# A minibinder at the surface of an OsmC family protein

The target is an OsmC family protein from the Terrabacteria group.

Target sequence: QRIDFKDIQIEAEVERNEAEANRIEKISMHFIVYADNLSQKKAEKALAISSKNCSMVQSVIGSIDIVESIEVIPLEDK

Starting binder sequence: NIVRLRRTLPRPEDLSGMREQAEEQLEPQIEANIEAEIAAEEAALAAAPPPPSPGEQRRAVRRFRRQLRMVNNLMRSMIIEFAEMLLAMN

Predicted starting complex, target first:
Amino acid sequence: QRIDFKDIQIEAEVERNEAEANRIEKISMHFIVYADNLSQKKAEKALAISSKNCSMVQSVIGSIDIVESIEVIPLEDK
Amino acid sequence: NIVRLRRTLPRPEDLSGMREQAEEQLEPQIEANIEAEIAAEEAALAAAPPPPSPGEQRRAVRRFRRQLRMVNNLMRSMIIEFAEMLLAMN
Repeated sequence: QRIDFKDIQIEAEVERNEAEANRIEKISMHFIVYADNLSQKKAEKALAISSKNCSMVQSVIGSIDIVESIEVIPLEDK
Repeated sequence: NIVRLRRTLPRPEDLSGMREQAEEQLEPQIEANIEAEIAAEEAALAAAPPPPSPGEQRRAVRRFRRQLRMVNNLMRSMIIEFAEMLLAMN
């Protein structure tokens, strides 16, 4: 069962703390993948593994609240 | 204060050269977004009561630009890692 994806979109919301020099304190990343043969559960697992493998994300986790989410949209009607 | 950013990565052709292809697709989006966000921040600062001095504005914009670059680099790294994962799962 081969995953057939067309594109991946990522939307981020960045929250800064004005009381602490406008430092970035939270980044919420929402992934949108247009694909067939990709279940929500499988997409969530792939994203979690990708996050663990991402040096930049892992390097900031102690200082910045990183929240990740994903939705899969079937390729039916584009 | 919430800043919203969006990036789209079309499916890379294959795993070979995938990172380079992804960077070529994403770089123009990142540059355009950073300039748009800077223009919006400059307008917001100029409208503040009271607006900052020119020096204060330059420093605030420079800091914000650095922050945007960091967030965009993180987003780029994540979308590339995820695209690679999807391709490898096939």

All structures here are predictions, and the effect of each edit is inferred from the modelled interface rather than measured.

## The paired strands

The first step puts alanine in place of the binder's Ile2, a strand residue that rests against target Glu13. Computed binding is essentially unchanged. Ala2 only grazes target Val14, which suggests that the isoleucine's packing contributes little. The starting design remains the template, the best design so far and the basis for the next edit.

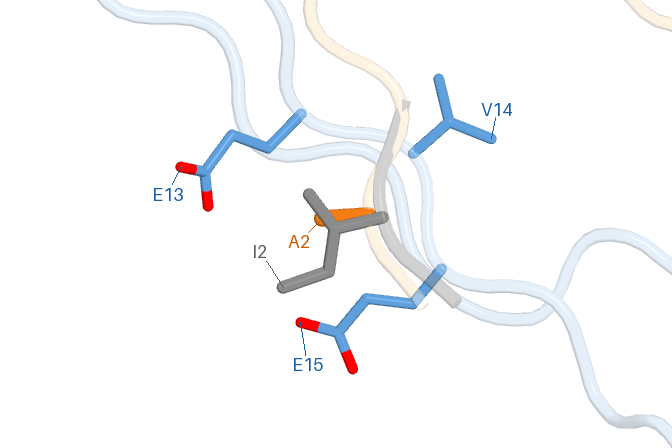
Alanine in place of Ile2, with the old side chain gray, the new one orange, and target Glu13, Val14 and Glu15 blue. Dashes in these pictures mark polar contacts in a single prediction; only those that persist from model to model count as bonds in the text.

Next comes isoleucine in place of Pro10, which ends the binder's strand and lightly touches target Lys6 and Asp7. Computed binding goes up, and the edit enters the template. The new residue packs against target Ile8 and forms a backbone hydrogen bond with it, while binder Arg7 loses its backbone bond to target Ile10. Proline has no amide hydrogen and restricts the backbone, so its removal probably lets the strand pair more comfortably.

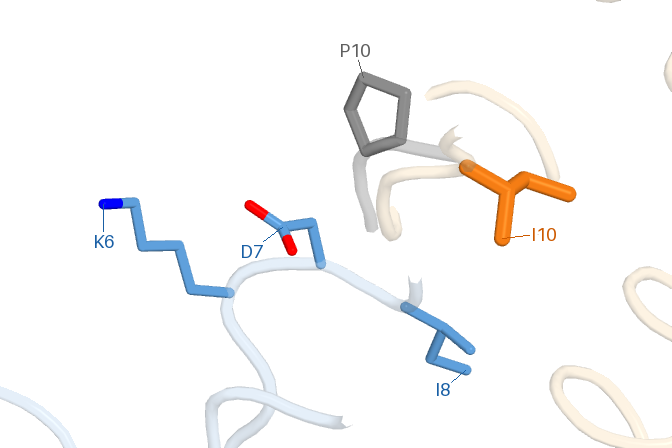
Isoleucine in place of Pro10, beside target Lys6, Asp7 and Ile8.

The following step combines leucine in place of Arg7 with aspartate in place of Asn73. The binder's arginine contacts target Gln9 and forms a salt bridge with target Glu11; the asparagine, on the binder's second helix, lies against target Met56. The pair is predicted to be beneficial, and both edits are carried forward. Leu7 restores the backbone bond to target Ile10, binder Leu9 takes over the pairing with target Ile8, and binder Arg6 regains a salt bridge to target Glu11. Asp73 keeps the methionine contact. Better strand pairing is a plausible cause, but neither edit can be credited alone.

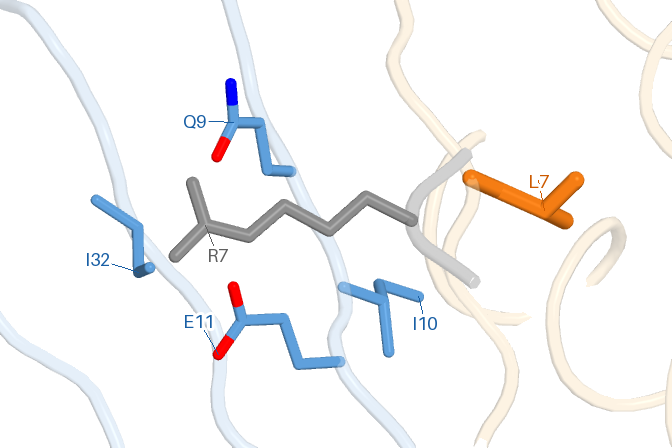
Leucine in place of Arg7, with target Gln9, Ile10, Glu11 and Ile32.

At the binder's amino terminus, arginine goes in place of Asn1, whose backbone hydrogen-bonds to that of target Arg16. The edit is predicted to be neutral and is not kept. The bond disappears and two positive charges come close, a change that a mobile chain end may easily absorb.

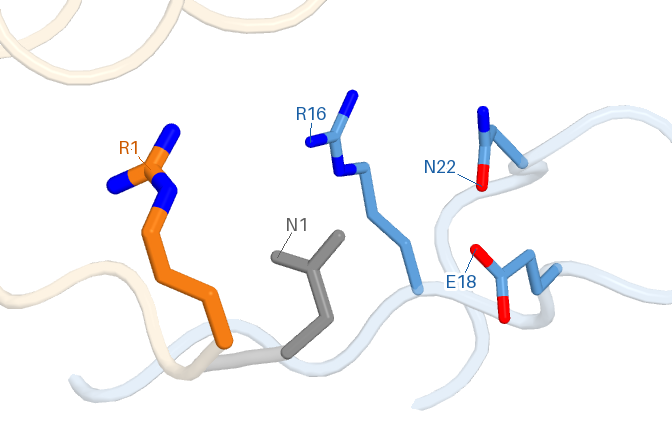
Arginine in place of Asn1, near target Arg16, Glu18 and Asn22.

## Side chains along and beside the strands

Valine in place of Ile79 shortens a side chain of the binder's second helix that meets target Ile8 and Ile10. Computed binding holds steady, and the template stands. Val79 retains only the contact with target Ile10, against which binder Leu7 now also packs, perhaps offsetting the lost methyl group.

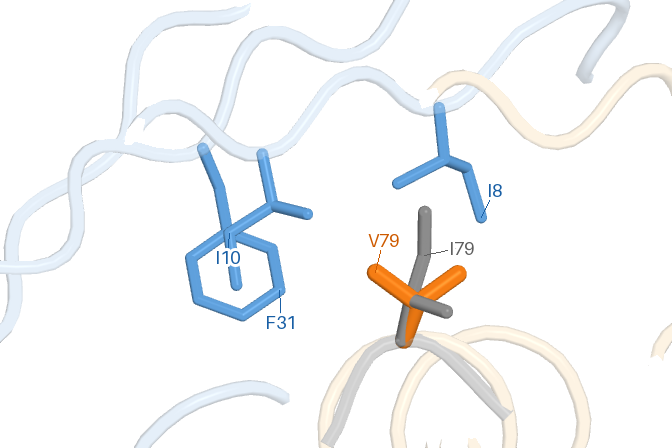
Valine in place of Ile79, with target Ile8, Ile10 and Phe31.

The binder's strand then receives phenylalanine in place of Arg6 and arginine in place of Ile10. Arg6 forms a salt bridge with target Glu11, while the isoleucine by now only brushes target Lys6 and Asp7. Together the edits are predicted to be neutral, and neither is retained. Phe6 lies against target Glu11, and Arg10 pairs with target Asp7 while approaching the like charge of target Lys6. One salt bridge may compensate for the other. The result also suggests that the earlier gain at position 10 owes more to losing proline than to gaining isoleucine.

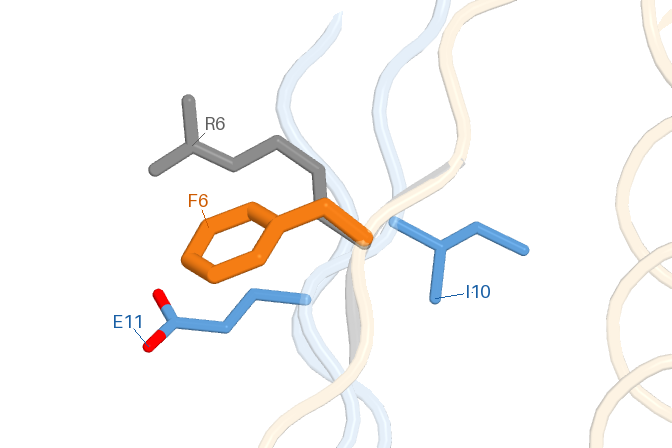
Phenylalanine in place of Arg6, beside target Ile10 and Glu11.

Arginine in place of Glu41 accompanies valine in place of Leu87. The glutamate reaches from the binder's first helix to form a salt bridge with target Arg16, and the leucine touches target Phe5. Computed binding stays level, so the template is unaltered. Val87 preserves its contact, but Arg41 sets a positive charge beside the target's arginine. The contacts do not explain why this reversal is tolerated.

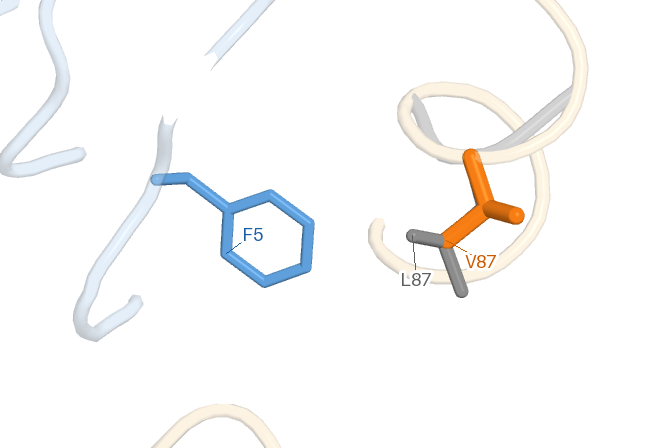
Valine in place of Leu87, next to target Phe5.

Another step puts lysine in place of Arg4, the binder's salt-bridge partner for target Glu13, and leucine in place of Arg63, which skims target Ala21 and Asn22. The predicted effect is neutral, and both edits are dropped. Lys4 lies along target Glu13 without the bridge, and Leu63 hardly reaches the target. The ion pair may be worth little because water competes for both charges.

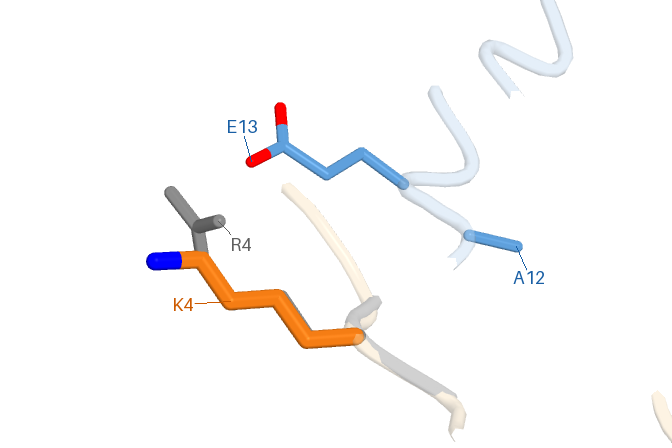
Lysine in place of Arg4, with target Ala12 and Glu13.

## The nonpolar core and its strand border

Lysine in place of Arg11 is paired with isoleucine in place of Leu74. The arginine, in a binder loop, forms a salt bridge with target Asp4, packs against target Phe5 and bonds to the backbone of target Lys6. The leucine, on the second helix, sits among target Met29, Met56 and Val57. Computed binding scarcely moves, leaving the template as it is. The contacts with target Asp4 and Val57 are lost, but the others persist, which is apparently enough.

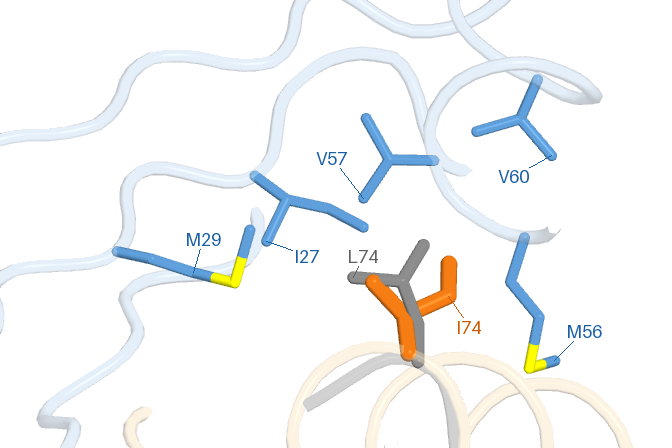
Isoleucine in place of Leu74, among target Ile27, Met29, Met56, Val57 and Val60.

Valine in place of Phe82 removes a binder ring surrounded by target Ile8, Phe31, Val33, Ala46, Leu47 and Ile70. This edit is predicted to be neutral and is not adopted. Val82 reaches only target Phe31. New contacts elsewhere, including binder Leu7 against target Ile10, may compensate, though they do not clearly account for the tolerance of so much lost packing.

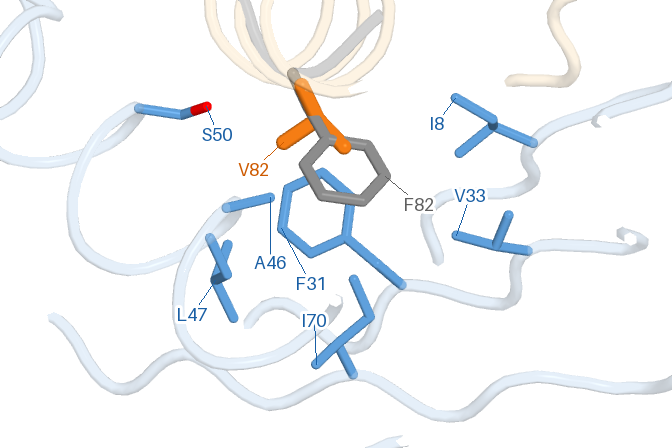
Valine in place of Phe82, with target residues including Ile8, Phe31, Leu47 and Ile70.

On the binder's strand, isoleucine goes in place of Leu5, which pairs with the backbone of target Ala12. There is no appreciable change in computed binding, and leucine stays. Ile5 makes the same hydrogen bond, as expected of a main-chain interaction that either residue can supply.

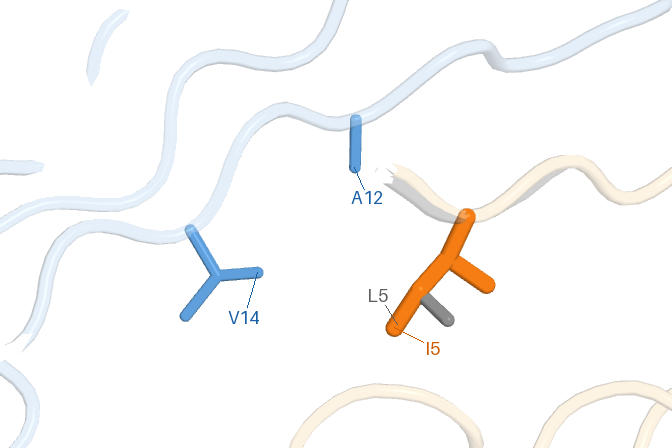
Isoleucine in place of Leu5, beside target Ala12 and Val14.

Isoleucine in place of Leu7 makes the same exchange where the binder pairs with target Ile10. The prediction is again neutral, and the template keeps leucine. Ile7 holds the backbone bond and adds packing against the same partner, so the pairing probably matters more than the side chain's branching.

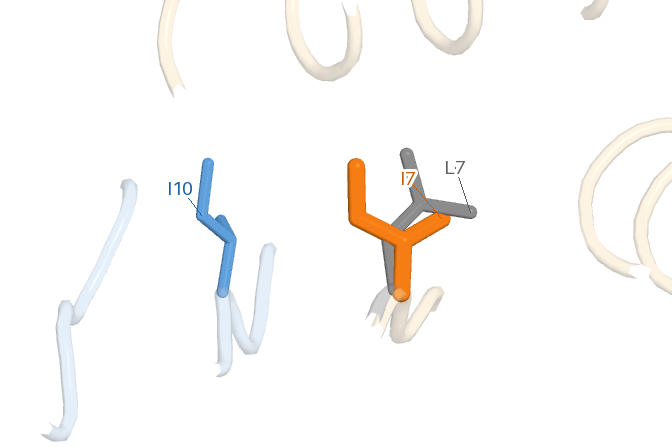
Isoleucine in place of Leu7, opposite target Ile10.

The next step brings glutamate in place of Ile2, which contacts target Glu13, and valine in place of Met78. This methionine extends from the binder's second helix to target Met29, Phe31, Ser50, Ser51, Cys54 and Val57. Computed binding remains about the same, and neither edit is kept. Glu2 finds no stable partner, and Val78 meets only target Phe31. Added packing by binder Val3, Ser77 and Glu81 may offset the loss.

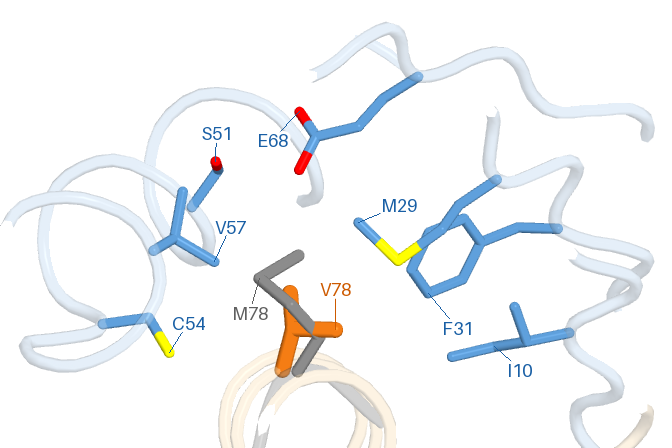
Valine in place of Met78, with target residues including Met29, Phe31, Cys54 and Val57.

## The second helix and its flanks

Tyrosine in place of Phe64 adds a hydroxyl to a binder ring that lies against target Arg16. The edit is predicted to be neutral and is set aside. Tyr64 packs against the same arginine, presumably because either ring offers a suitable flat face.

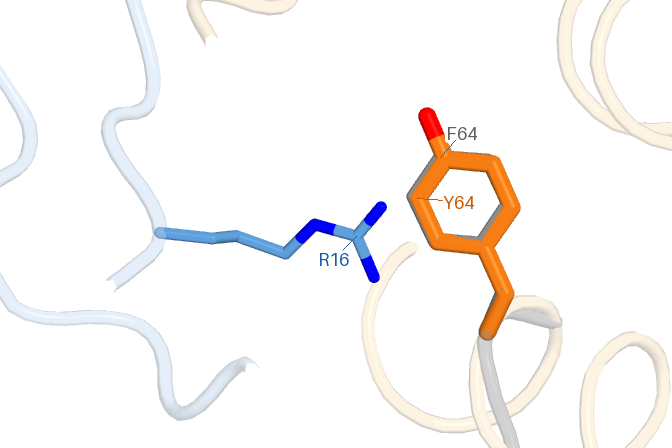
Tyrosine in place of Phe64, beside target Arg16.

Phenylalanine in place of Met78 comes with lysine in place of Glu81. The binder's methionine occupies the pocket around target Met29 and Phe31, and its glutamate touches target Asn53 and Cys54. Computed binding neither rises nor falls appreciably, so the template persists. Phe78 gives up target Cys54 but reaches target Leu47 and Glu68, while Lys81 keeps the glutamate's neighbours. Taken with the valine result, this suggests a pocket that accepts nonpolar side chains of quite different sizes.

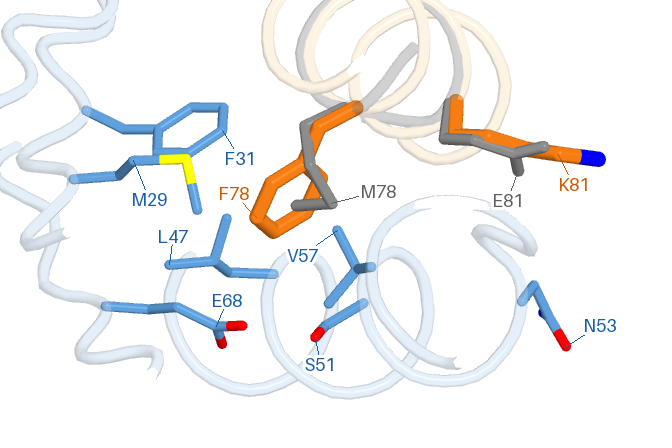
Phenylalanine in place of Met78 and lysine in place of Glu81, with target residues including Met29, Phe31, Leu47 and Asn53.

Isoleucine in place of Glu41 removes the binder's salt bridge to target Arg16, and phenylalanine in place of Met70 changes a residue in slight contact with target Ile24, Met56 and Ile64. The combination is predicted to be neutral and goes no further. Ile41 hardly meets the arginine, whereas Phe70 settles against target Met56 and Val60. Since Arg41 is also tolerated, both the lost bridge and the added packing may be minor.

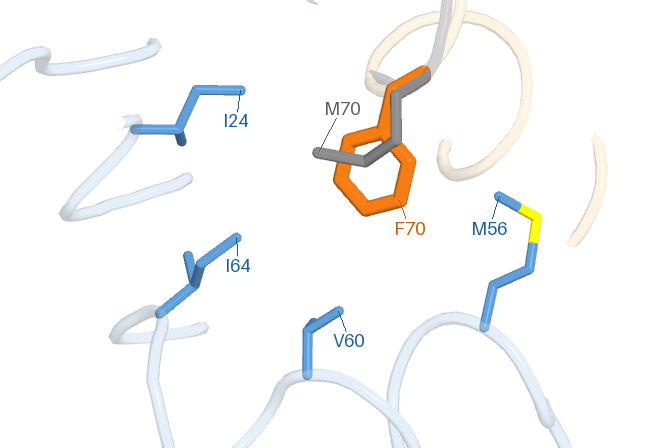
Phenylalanine in place of Met70, near target Ile24, Met56, Val60 and Ile64.

Proline then goes in place of Leu74, the binder residue nestled against target Met29, Met56 and Val57. Computed binding goes down sharply, and the template retains leucine. The binder can no longer be placed reliably on the target, so no new contacts can be described. Because isoleucine is tolerated here, the likely cause lies in the backbone: proline interrupts helical hydrogen bonding and could distort the whole contact face.

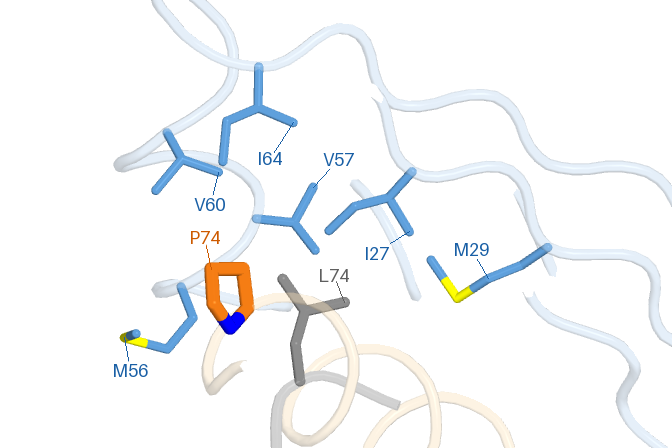
Proline in place of Leu74, with target residues including Met29, Met56 and Val57.

Glutamine in place of Arg63 is combined with glycine in place of Ser77. Both binder residues make only glancing contacts, the arginine with target Ala21 and Asn22, the serine with target Cys54 and Met56. The step is predicted to be neutral and is not carried forward. Gln63 has no lasting contact and Gly77 just brushes target Cys54, consistent with marginal roles for both positions.

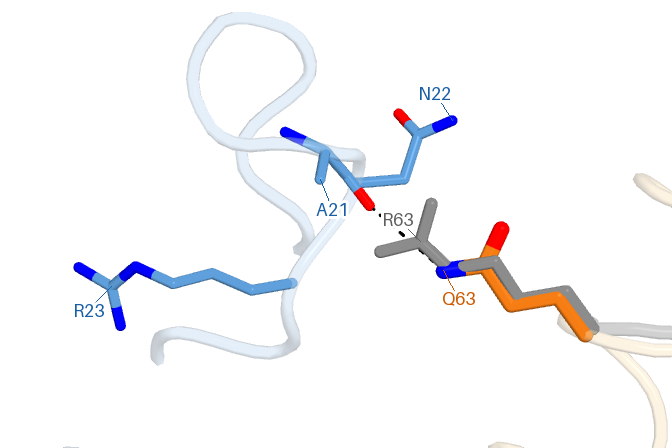
Glutamine in place of Arg63, near target Ala21, Asn22 and Arg23.

## The interface as a whole

The best design is the template produced by the third step, with leucine in place of Arg7, isoleucine in place of Pro10 and aspartate in place of Asn73. Its computed binding is far above that of the starting design, and its interface is predicted with confidence.

Final binder sequence: NIVRLRLTLIRPEDLSGMREQAEEQLEPQIEANIEAEIAAEEAALAAAPPPPSPGEQRRAVRRFRRQLRMVNDLMRSMIIEFAEMLLAMN

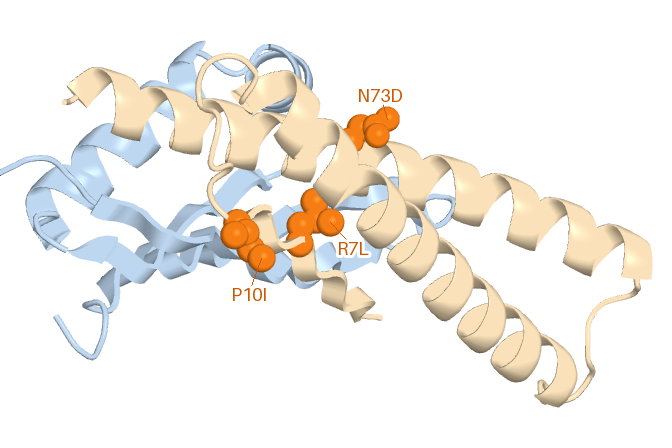
The final complex, with the target pale blue, the binder pale orange and the side chains that differ from the start as orange spheres.

The predictions favor a binder that pairs a strand with the target's own and lays a helix across the adjoining nonpolar surface. Binder positions 3, 5, 7 and 9 make backbone bonds to target Val14, Ala12, Ile10 and Ile8, respectively, and all carry aliphatic side chains in the best design. Leucine and isoleucine serve about equally at positions 5 and 7. Position 10 accepts isoleucine or arginine and is predicted to do better without proline.

On the helix, the favored design presents nonpolar side chains at positions 71, 74, 75, 78, 79, 82, 85 and 86. Size appears flexible at 78, 79 and 82, and isoleucine can stand at 74; the others are untested. Aspartate at 73 is supported only in company with Leu7. The salt bridges from binder positions 4, 6, 11 and 41 each seem dispensable, although each is removed only alongside another edit, and added aromatic bulk brings no predicted gain. Above all, the predictions favor a regular backbone, with proline kept out of the pairing strand and the middle of the contact helix.